Engineer: The target is serine acetyltransferase, and the binder is a minibinder.

Target sequence: MIKTKKDLKYYLEQDKKSLGIKRKKPKLFSDDVWKFEIALRHREYYMNSQEGIKIVKKIKYYYWTLKYHHYSVKYGFYIPANVCREGLQINHTGLLVINDNARIGKNLDIHQGVNIGINIDPNKAPRIGDNVFIGPGAKIFGDIEIADNIAIAAGSVVNKSFTTPNVTIGGVPARVINSSKGNPYIKESLE

Starting design: MAEKVLKILDKLGEFDDDDSDVFVKLVLKLQKKNGKSGLEALKKMSDEQIIEAYNAIKEEMKS

Structure prediction before any mutation:
């Protein structure tokens, strides 16, 4: 959760690293995902922070929420604040929906067409660990847990927990399809 | 109104807190001038008025 300017700086740098970007600012006509993530993280900061002057924070929260909403609609993202930890890697623009009650660890690597949602109970969404890869079109839903370093194959329907880390799961419904290989794209965090 | 401001800010290509500082100054200046909500005053401005006011404040902050 981003509560301080130090937290904000850290999240922005980890997101940037995960996107493989070394430039200081987004390009005018590209860097679509990066623009969205910058807005997401600033919105999280101004939503959660107790720092600074109240009226200034309210105006900045409004500003960054407008940018966040603009890019959400433009690129097809529904990714709520305070759901994804640092190092968020969205690989492509396109419809991507994550429930408000989901909790996802650092270095999520996610493709388009993914839905992370509730089933019957709106208060019970997936809890996903660190360094998880989610292939295009996967559907992950319900009161379930996904362990660290799991790779989820494209088009999978994940409706139960997978608590063994470092495996590949896939299929409809998903099962362990490789017990000796997890996410091959695990990234180092900045320190 | 919100979409208009966003299109302007998107064309300017700024994606850091410097951008938000300019916006804060704009809203507070409008609030002081009108004696009520600066955001409501902003909603009544044309796109061209917003661009001109935003750029004027941005230039003031560079000096």
């Amino acid at each position: 959760m981003i509560k301080t300017k130090k937290d904000l700086k850290y999240y922005l740098e980890q997101d940037k690293k995960s996107l493989g970007i070394k430039r200081k600012k987004p390009k005018l006509f590209s860097d679509d995902v990066w623009k969205f993530e910058i807005a997401l993280r600033h919105r999280e900061y101004y939503m959660n922070s107790q720092e600074g002057i109240k009226i200034v924070k309210k105006i900045k929260y409004y500003y960054w929420t407008l940018k966040y909403h603009h890019y959400s609609v433009k690129y097809g993202f529904y990714i709520p604040a305070n759901v994804c930890r640092e190092g968020l890697q969205i690989n492509h623009t396109g419809l991507l929906v994550i429930n408000d009650n989901a909790r996802i660890g650092k270095n999520l690597d996610i493709h388009q067409g993914v839905n992370i949602g509730i089933n019957i109970d709106p208060n019970k969404a997936p809890r996903i660990g660190d360094n998880v890869f989610i292939g295009p079109g996967a559907k992950i839903f319900g009161d379930i847990e996904i362990a660290d370093n799991i790779a989820i194959a494209a088009g999978s329907v994940v409706n139960k927990s997978f608590t063994t880390p470092n495996v590949t799961i896939g299929g409809v419904p998903a099962r362990v399809i490789n017990s000796s290989k997890g996410n091959p794209y695990i990234k180092e965090s900045l320190e | 109104m919100a979409e208009k401001v966003l299109k302007i800010l998107d064309k300017l290509g700024e994606f850091d807190d410097d951008d938000s500082d300019v916006f804060v100054k704009l809203v507070l200046k409008l609030q002081k001038k009108n004696g009520k909500s600066g955001l409501e005053a902003l909603k009544k401005m044309s796109d061209e008025q917003i661009i001109e006011a935003y750029n004027a404040i941005k230039e003031e902050m560079k000096s």

Analyst: Every structure and outcome here comes from prediction, not measurement.

Engineer: The first step is E3D, in the binder's first helix. What happens?

Analyst: The modelled interface is essentially unchanged, and the starting design stays. E3 only grazes the target's H70, and the shorter aspartate has no lasting contact, so there seems little to lose.

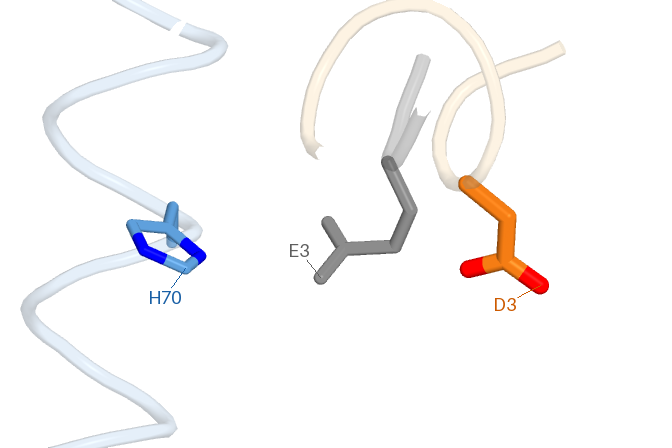
E3D beside the target's H70, with the old side chain gray, the new one orange and target residues blue. The close-ups each come from a single predicted structure, whose polar contacts are dashed; the text goes by what most predictions agree on, which may be fewer bonds.

Engineer: And L6F, in the same helix?

Analyst: The modelled interface holds level, so leucine stays. L6 rests against the target's L66 and K67, while phenylalanine lies against K67, H70 and Y71. The ring apparently trades one set of neighbours for another without profit.

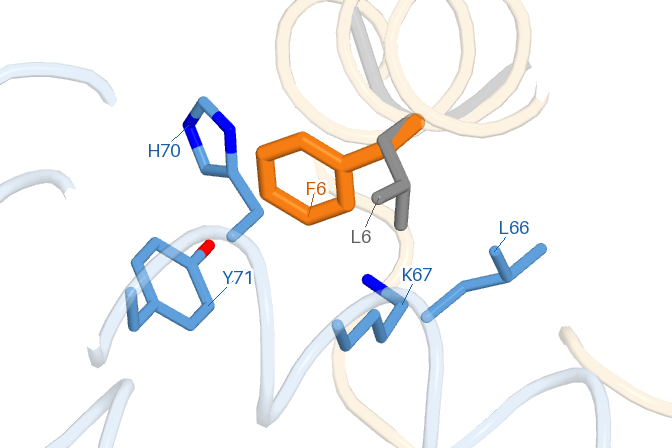
L6F with the target's L66, K67, H70 and Y71.

Engineer: What about D10Y in the first helix, with D21E and L28Y in the second?

Analyst: The modelled interface deteriorates, and the variant is dropped. Originally, D10 hydrogen-bonds to the target's Y71, D21 forms a salt bridge with its K60, and the binder's L28 touches its I59. The variant cannot be placed reliably, so its contacts are unknown and no single substitution can be blamed.

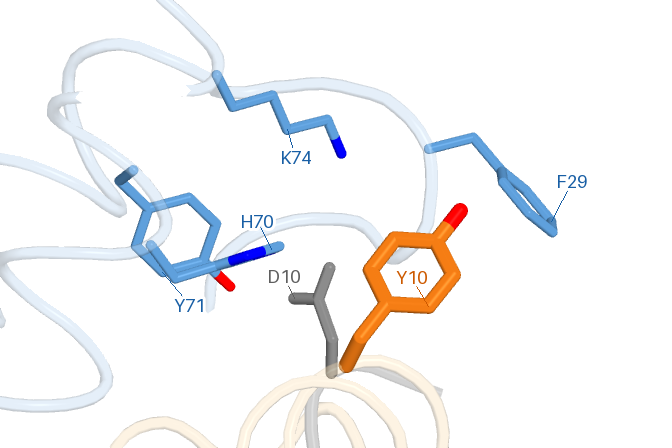
D10Y, laid onto the earlier pose, with the target's F29, H70, Y71 and K74.

Engineer: Next come D10L, F23L and, in the loop after the first helix, G13V.

Analyst: Together they make the modelled interface deteriorate, with no trustworthy pose, and none is kept. Leucine cannot make D10's hydrogen bond to the target's Y71, and it is smaller than F23, which lies against the target's I59, Y62 and Y63. G13 has no stable contact, though valine could restrict the loop. Any of these might matter.

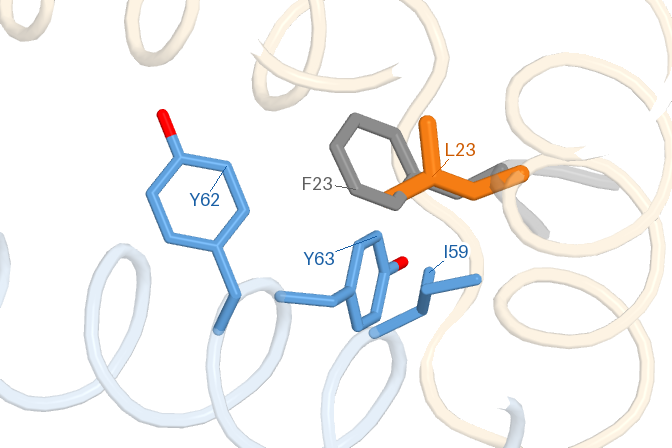
F23L with the target's I59, Y62 and Y63.

Engineer: What does F23R do alone, in the second helix?

Analyst: The modelled interface deteriorates sharply, so phenylalanine stays. The binder's position becomes uncertain, but the target's I59, Y62 and Y63 offer a largely hydrophobic surface, which probably suits an aromatic ring much better than a flexible, charged chain.

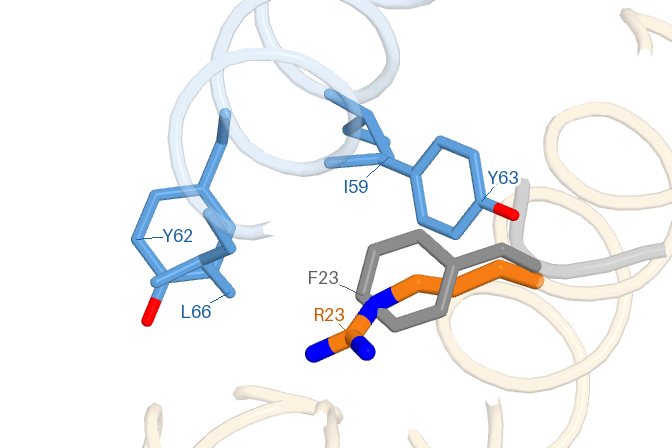
F23R with the target's I59, Y62, Y63 and L66.

Engineer: And V24A, next door?

Analyst: The modelled interface improves greatly, making this the best design so far. Valine touches the target's V56, I59 and K60, and alanine only I59. Elsewhere, the binder's D10 gains a salt bridge to the target's K67, and D17 gains one to K60 plus contact with H42, while the binder's F15 leaves I38 and Y71. My inference is that the smaller side chain lets the helix settle and the charged groups pair up.

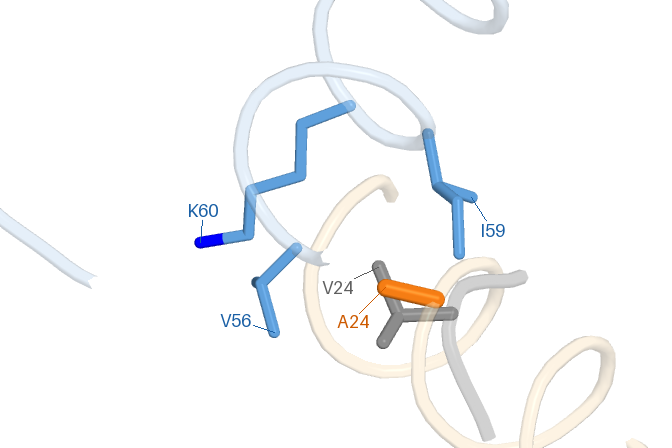
V24A with the target's V56, I59 and K60.

Engineer: Building on that, what about D17E, early in the second helix?

Analyst: A large deterioration of the modelled interface follows, and aspartate stays. D17 forms salt bridges with the target's K5 and K60, touches H42 and Y46, and hydrogen-bonds to Y46. Glutamate keeps all that and adds a hydrogen bond to H42, so local contacts don't explain the result. The binder's A2, L6 and D19 lose the target's L66, K67 and Y63 respectively, which suggests that the extra length shifts the binder.

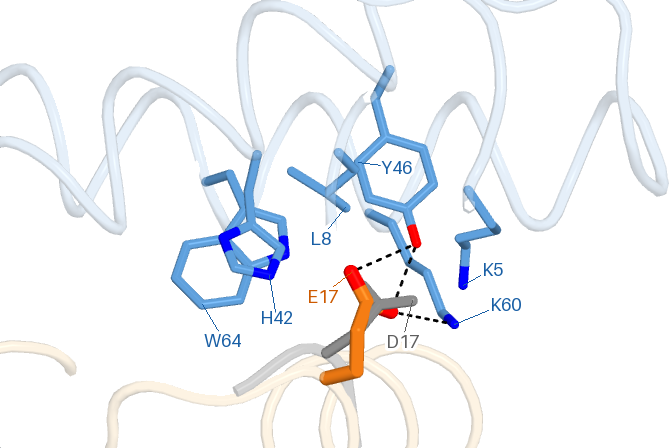
D17E with the target's K5, L8, H42, Y46, K60 and W64.

Engineer: How does V5M fare, in the first helix?

Analyst: The modelled interface deteriorates heavily, and the substitution is discarded. The binder's V5 has no regular partner, whereas methionine reaches the target's L66. Although other contacts appear too, the binder's A2 loses L66, its L6 loses K67, and its D10 loses the salt bridge to K67. The new bulk may push the helix out of place.

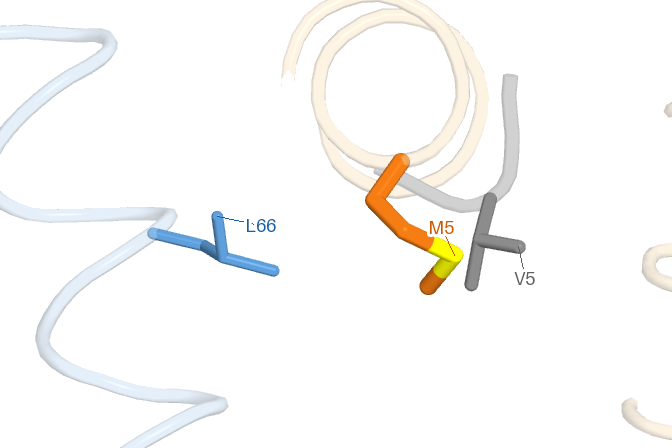
V5M with the target's L66.

Engineer: What about S20L, in the second helix?

Analyst: The modelled interface deteriorates severely, so serine remains. S20 nestles among the target's K60, Y63 and W64 and hydrogen-bonds to W64. Leucine leaves no dependable pose to inspect, but it lacks the hydroxyl and is probably too large for that space.

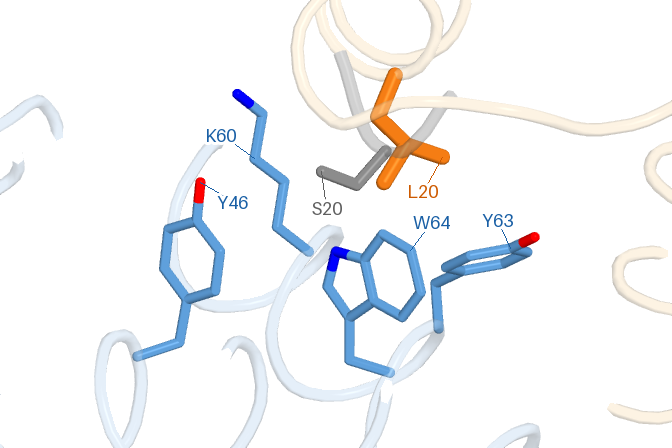
S20L with the target's Y46, K60, Y63 and W64.

Engineer: Now L6I and K11Q in the first helix, with F15L in the loop?

Analyst: The modelled interface deteriorates, and the set is left behind. Isoleucine keeps the target's H70 but exchanges K67 for L66, and glutamine gives up K11's faint contact with the target's L28. Leucine keeps F15's contact with the target's K35 but moves from P26 to K67 and Y71. The binder's D17 also loses its hold on H42 and K60, which may contribute, though the cause can't be assigned to one substitution.

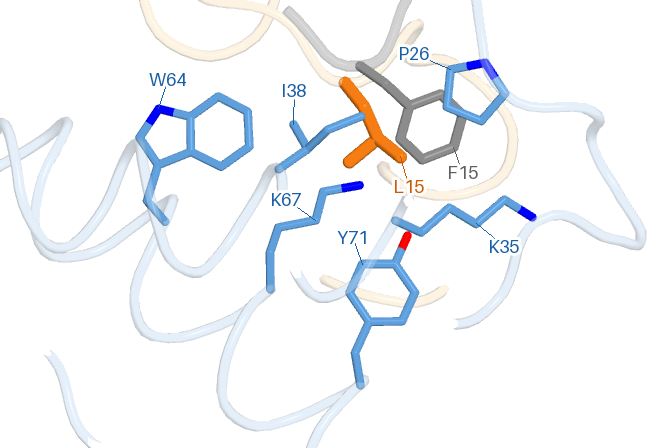
F15L with the target's P26, K35, I38, W64, K67 and Y71.

Engineer: And K43I, in the third helix?

Analyst: It makes no real difference to the modelled interface and isn't adopted. Neither side chain keeps in contact with the target, which probably explains why removing the charge matters so little.

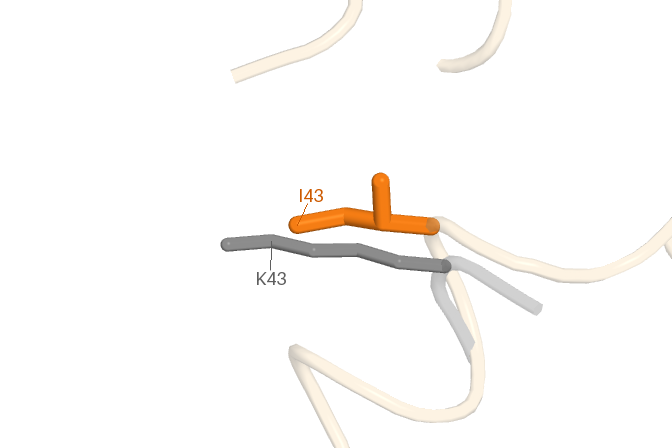
K43I, with no target residue close enough to be drawn.

Engineer: What do D17R, D19W and V27Y do, all in the second helix?

Analyst: They make the modelled interface deteriorate steeply, and all are dropped. Arginine puts a positive charge where D17 pairs with the target's K5 and K60. Large rings replace D19, beside the target's Y63, and V27, beside its I59. Repulsion and crowding are both plausible, but the predicted pose is too uncertain to tell.

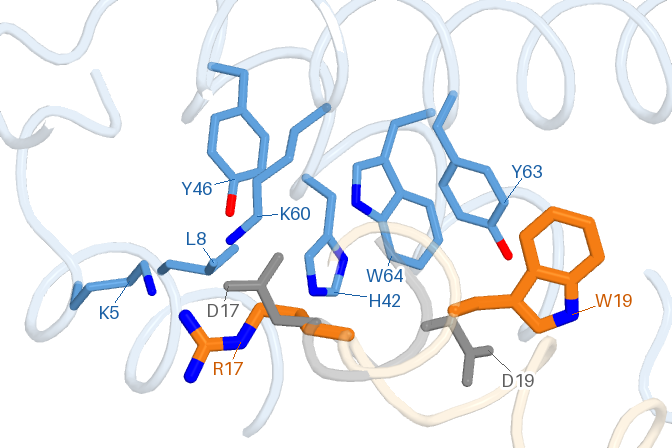
D17R and D19W, laid onto the earlier pose, with the target's K5, H42, Y46, K60, Y63 and W64.

Engineer: Next are L9Q in the first helix, E14L in the loop and L39D in the third helix.

Analyst: The modelled interface deteriorates by a wide margin, so none carries forward. Glutamine keeps L9's contact with the target's Y63 and adds K67. Leucine loses E14's salt bridge to the target's K25 and makes a backbone hydrogen bond to K67, while the binder's D16 takes over K25. Aspartate loses L39's contact with the target's Y62, and the binder's D10 loses its salt bridge to K67. Putting polar groups at hydrophobic contacts may be costly, but the effects aren't separable.

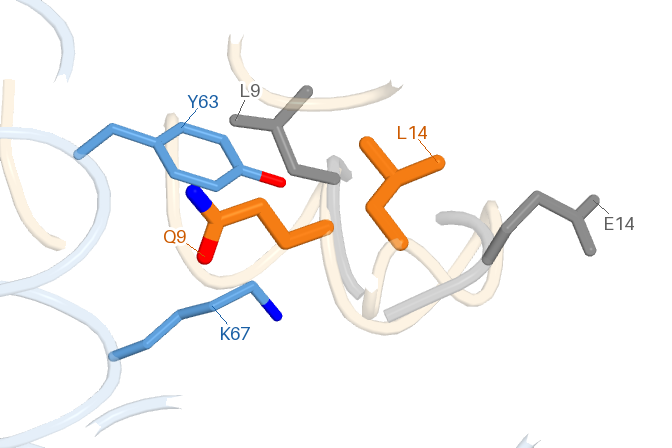
E14L and L9Q with the target's Y63 and K67, the old binder laid onto the new pose.

Engineer: How about L6I with D17E and D19N?

Analyst: This combination makes the modelled interface deteriorate and is set aside. Isoleucine gains the target's Y63 and L66 but loses H70. Glutamate still pairs with the target's K5 but not K60, and asparagine only brushes Y63, where D19 rested. The binder's D10 and E14 also lose their links to Y71 and K25. D17E is a suspect, given its result alone.

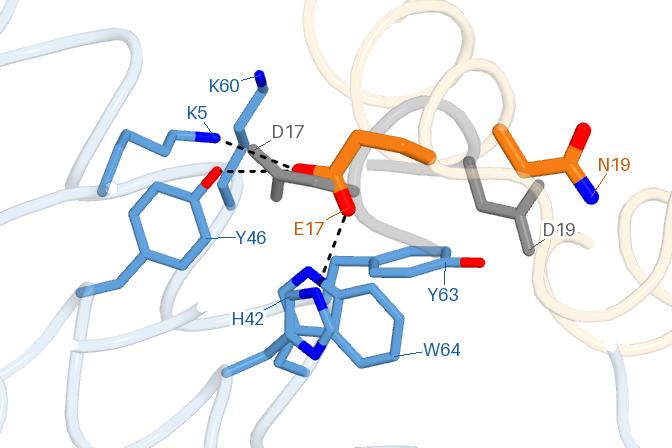
D17E and D19N with the target's K5, H42, Y46, K60, Y63 and W64.

Engineer: What does S20F do?

Analyst: The modelled interface deteriorates drastically, and serine stays. As with leucine, no convincing pose emerges. The ring likewise adds bulk among the target's K60, Y63 and W64 and removes the hydrogen bond to W64, so size, polarity or both could be responsible.

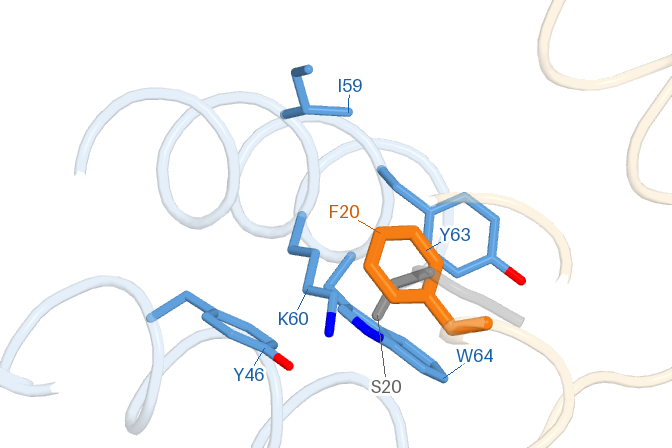
S20F with the target's Y46, I59, K60, Y63 and W64.

Engineer: And A2Q, L6I and L9M, all in the first helix?

Analyst: The modelled interface improves, and this becomes the best design so far. Glutamine keeps A2's contact with the target's L66, and methionine keeps L9's with Y63. Isoleucine adds the target's L66 to K67 and H70. The helix may fit more snugly, but no substitution earns the credit alone, and L6I also appears in combinations that fare worse.

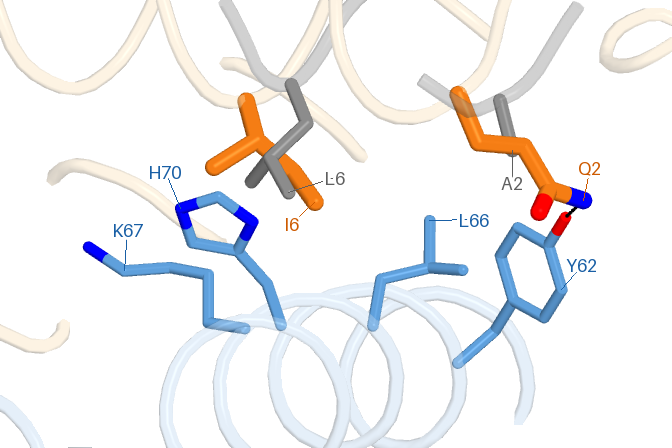
L6I and A2Q with the target's Y62, L66, K67 and H70.

Engineer: From there, what about V5M, M9L and D17E?

Analyst: The modelled interface deteriorates substantially, so the best design so far stands. Methionine at binder position 5 only skims the target's L66, and leucine at 9 touches L66 as well as Y63. Glutamate again adds a hydrogen bond to the target's H42, but the binder's D10 loses its salt bridge to K67 and D19 loses Y63. The result fits the earlier setbacks from V5M and D17E individually.

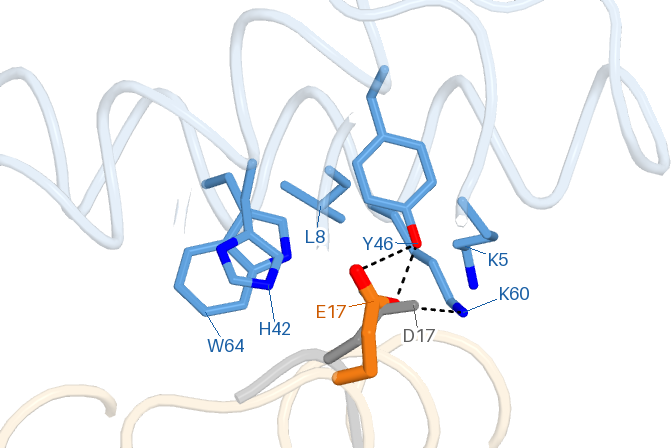
D17E with the target's K5, L8, H42, Y46, K60 and W64.

Engineer: Which design is best overall?

Analyst: The one carrying V24A, A2Q, L6I and L9M. Its modelled interface is confidently predicted and greatly improved over the start.

Final design: MQEKVIKIMDKLGEFDDDDSDVFAKLVLKLQKKNGKSGLEALKKMSDEQIIEAYNAIKEEMKS

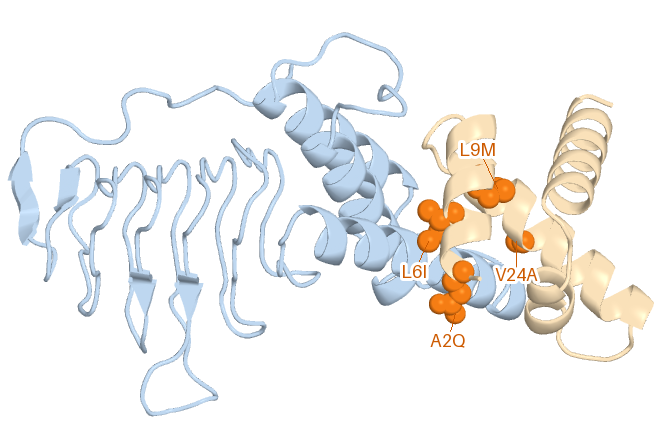
The final complex, with the target pale blue, the binder pale orange and side chains that differ from the start as orange spheres.

Engineer: So what does this target want from a binder?

Analyst: The predictions favor hydrophobic side chains along the target's helical surface from I59 to L66. The binder's aromatic F23 covers I59, Y62 and Y63, supported by I6, M9, V27, L28 and L39. Small residues are favored close by: alanine at binder position 24, against I59, and serine at 20, hydrogen-bonding to W64.

Around that patch, the favored design meets the target's lysines with acids. The binder's D17 pairs with K5 and K60, D21 with K60, D10 with K67 and E14 with K25, although only position 17 is tested alone, and there the shorter aspartate is preferred.

The predictions argue against arginine at binder position 23, bulky hydrophobic residues at 20, glutamate at 17 and methionine at 5. They favor a side chain that lets the whole binder sit well over one that merely adds contacts of its own.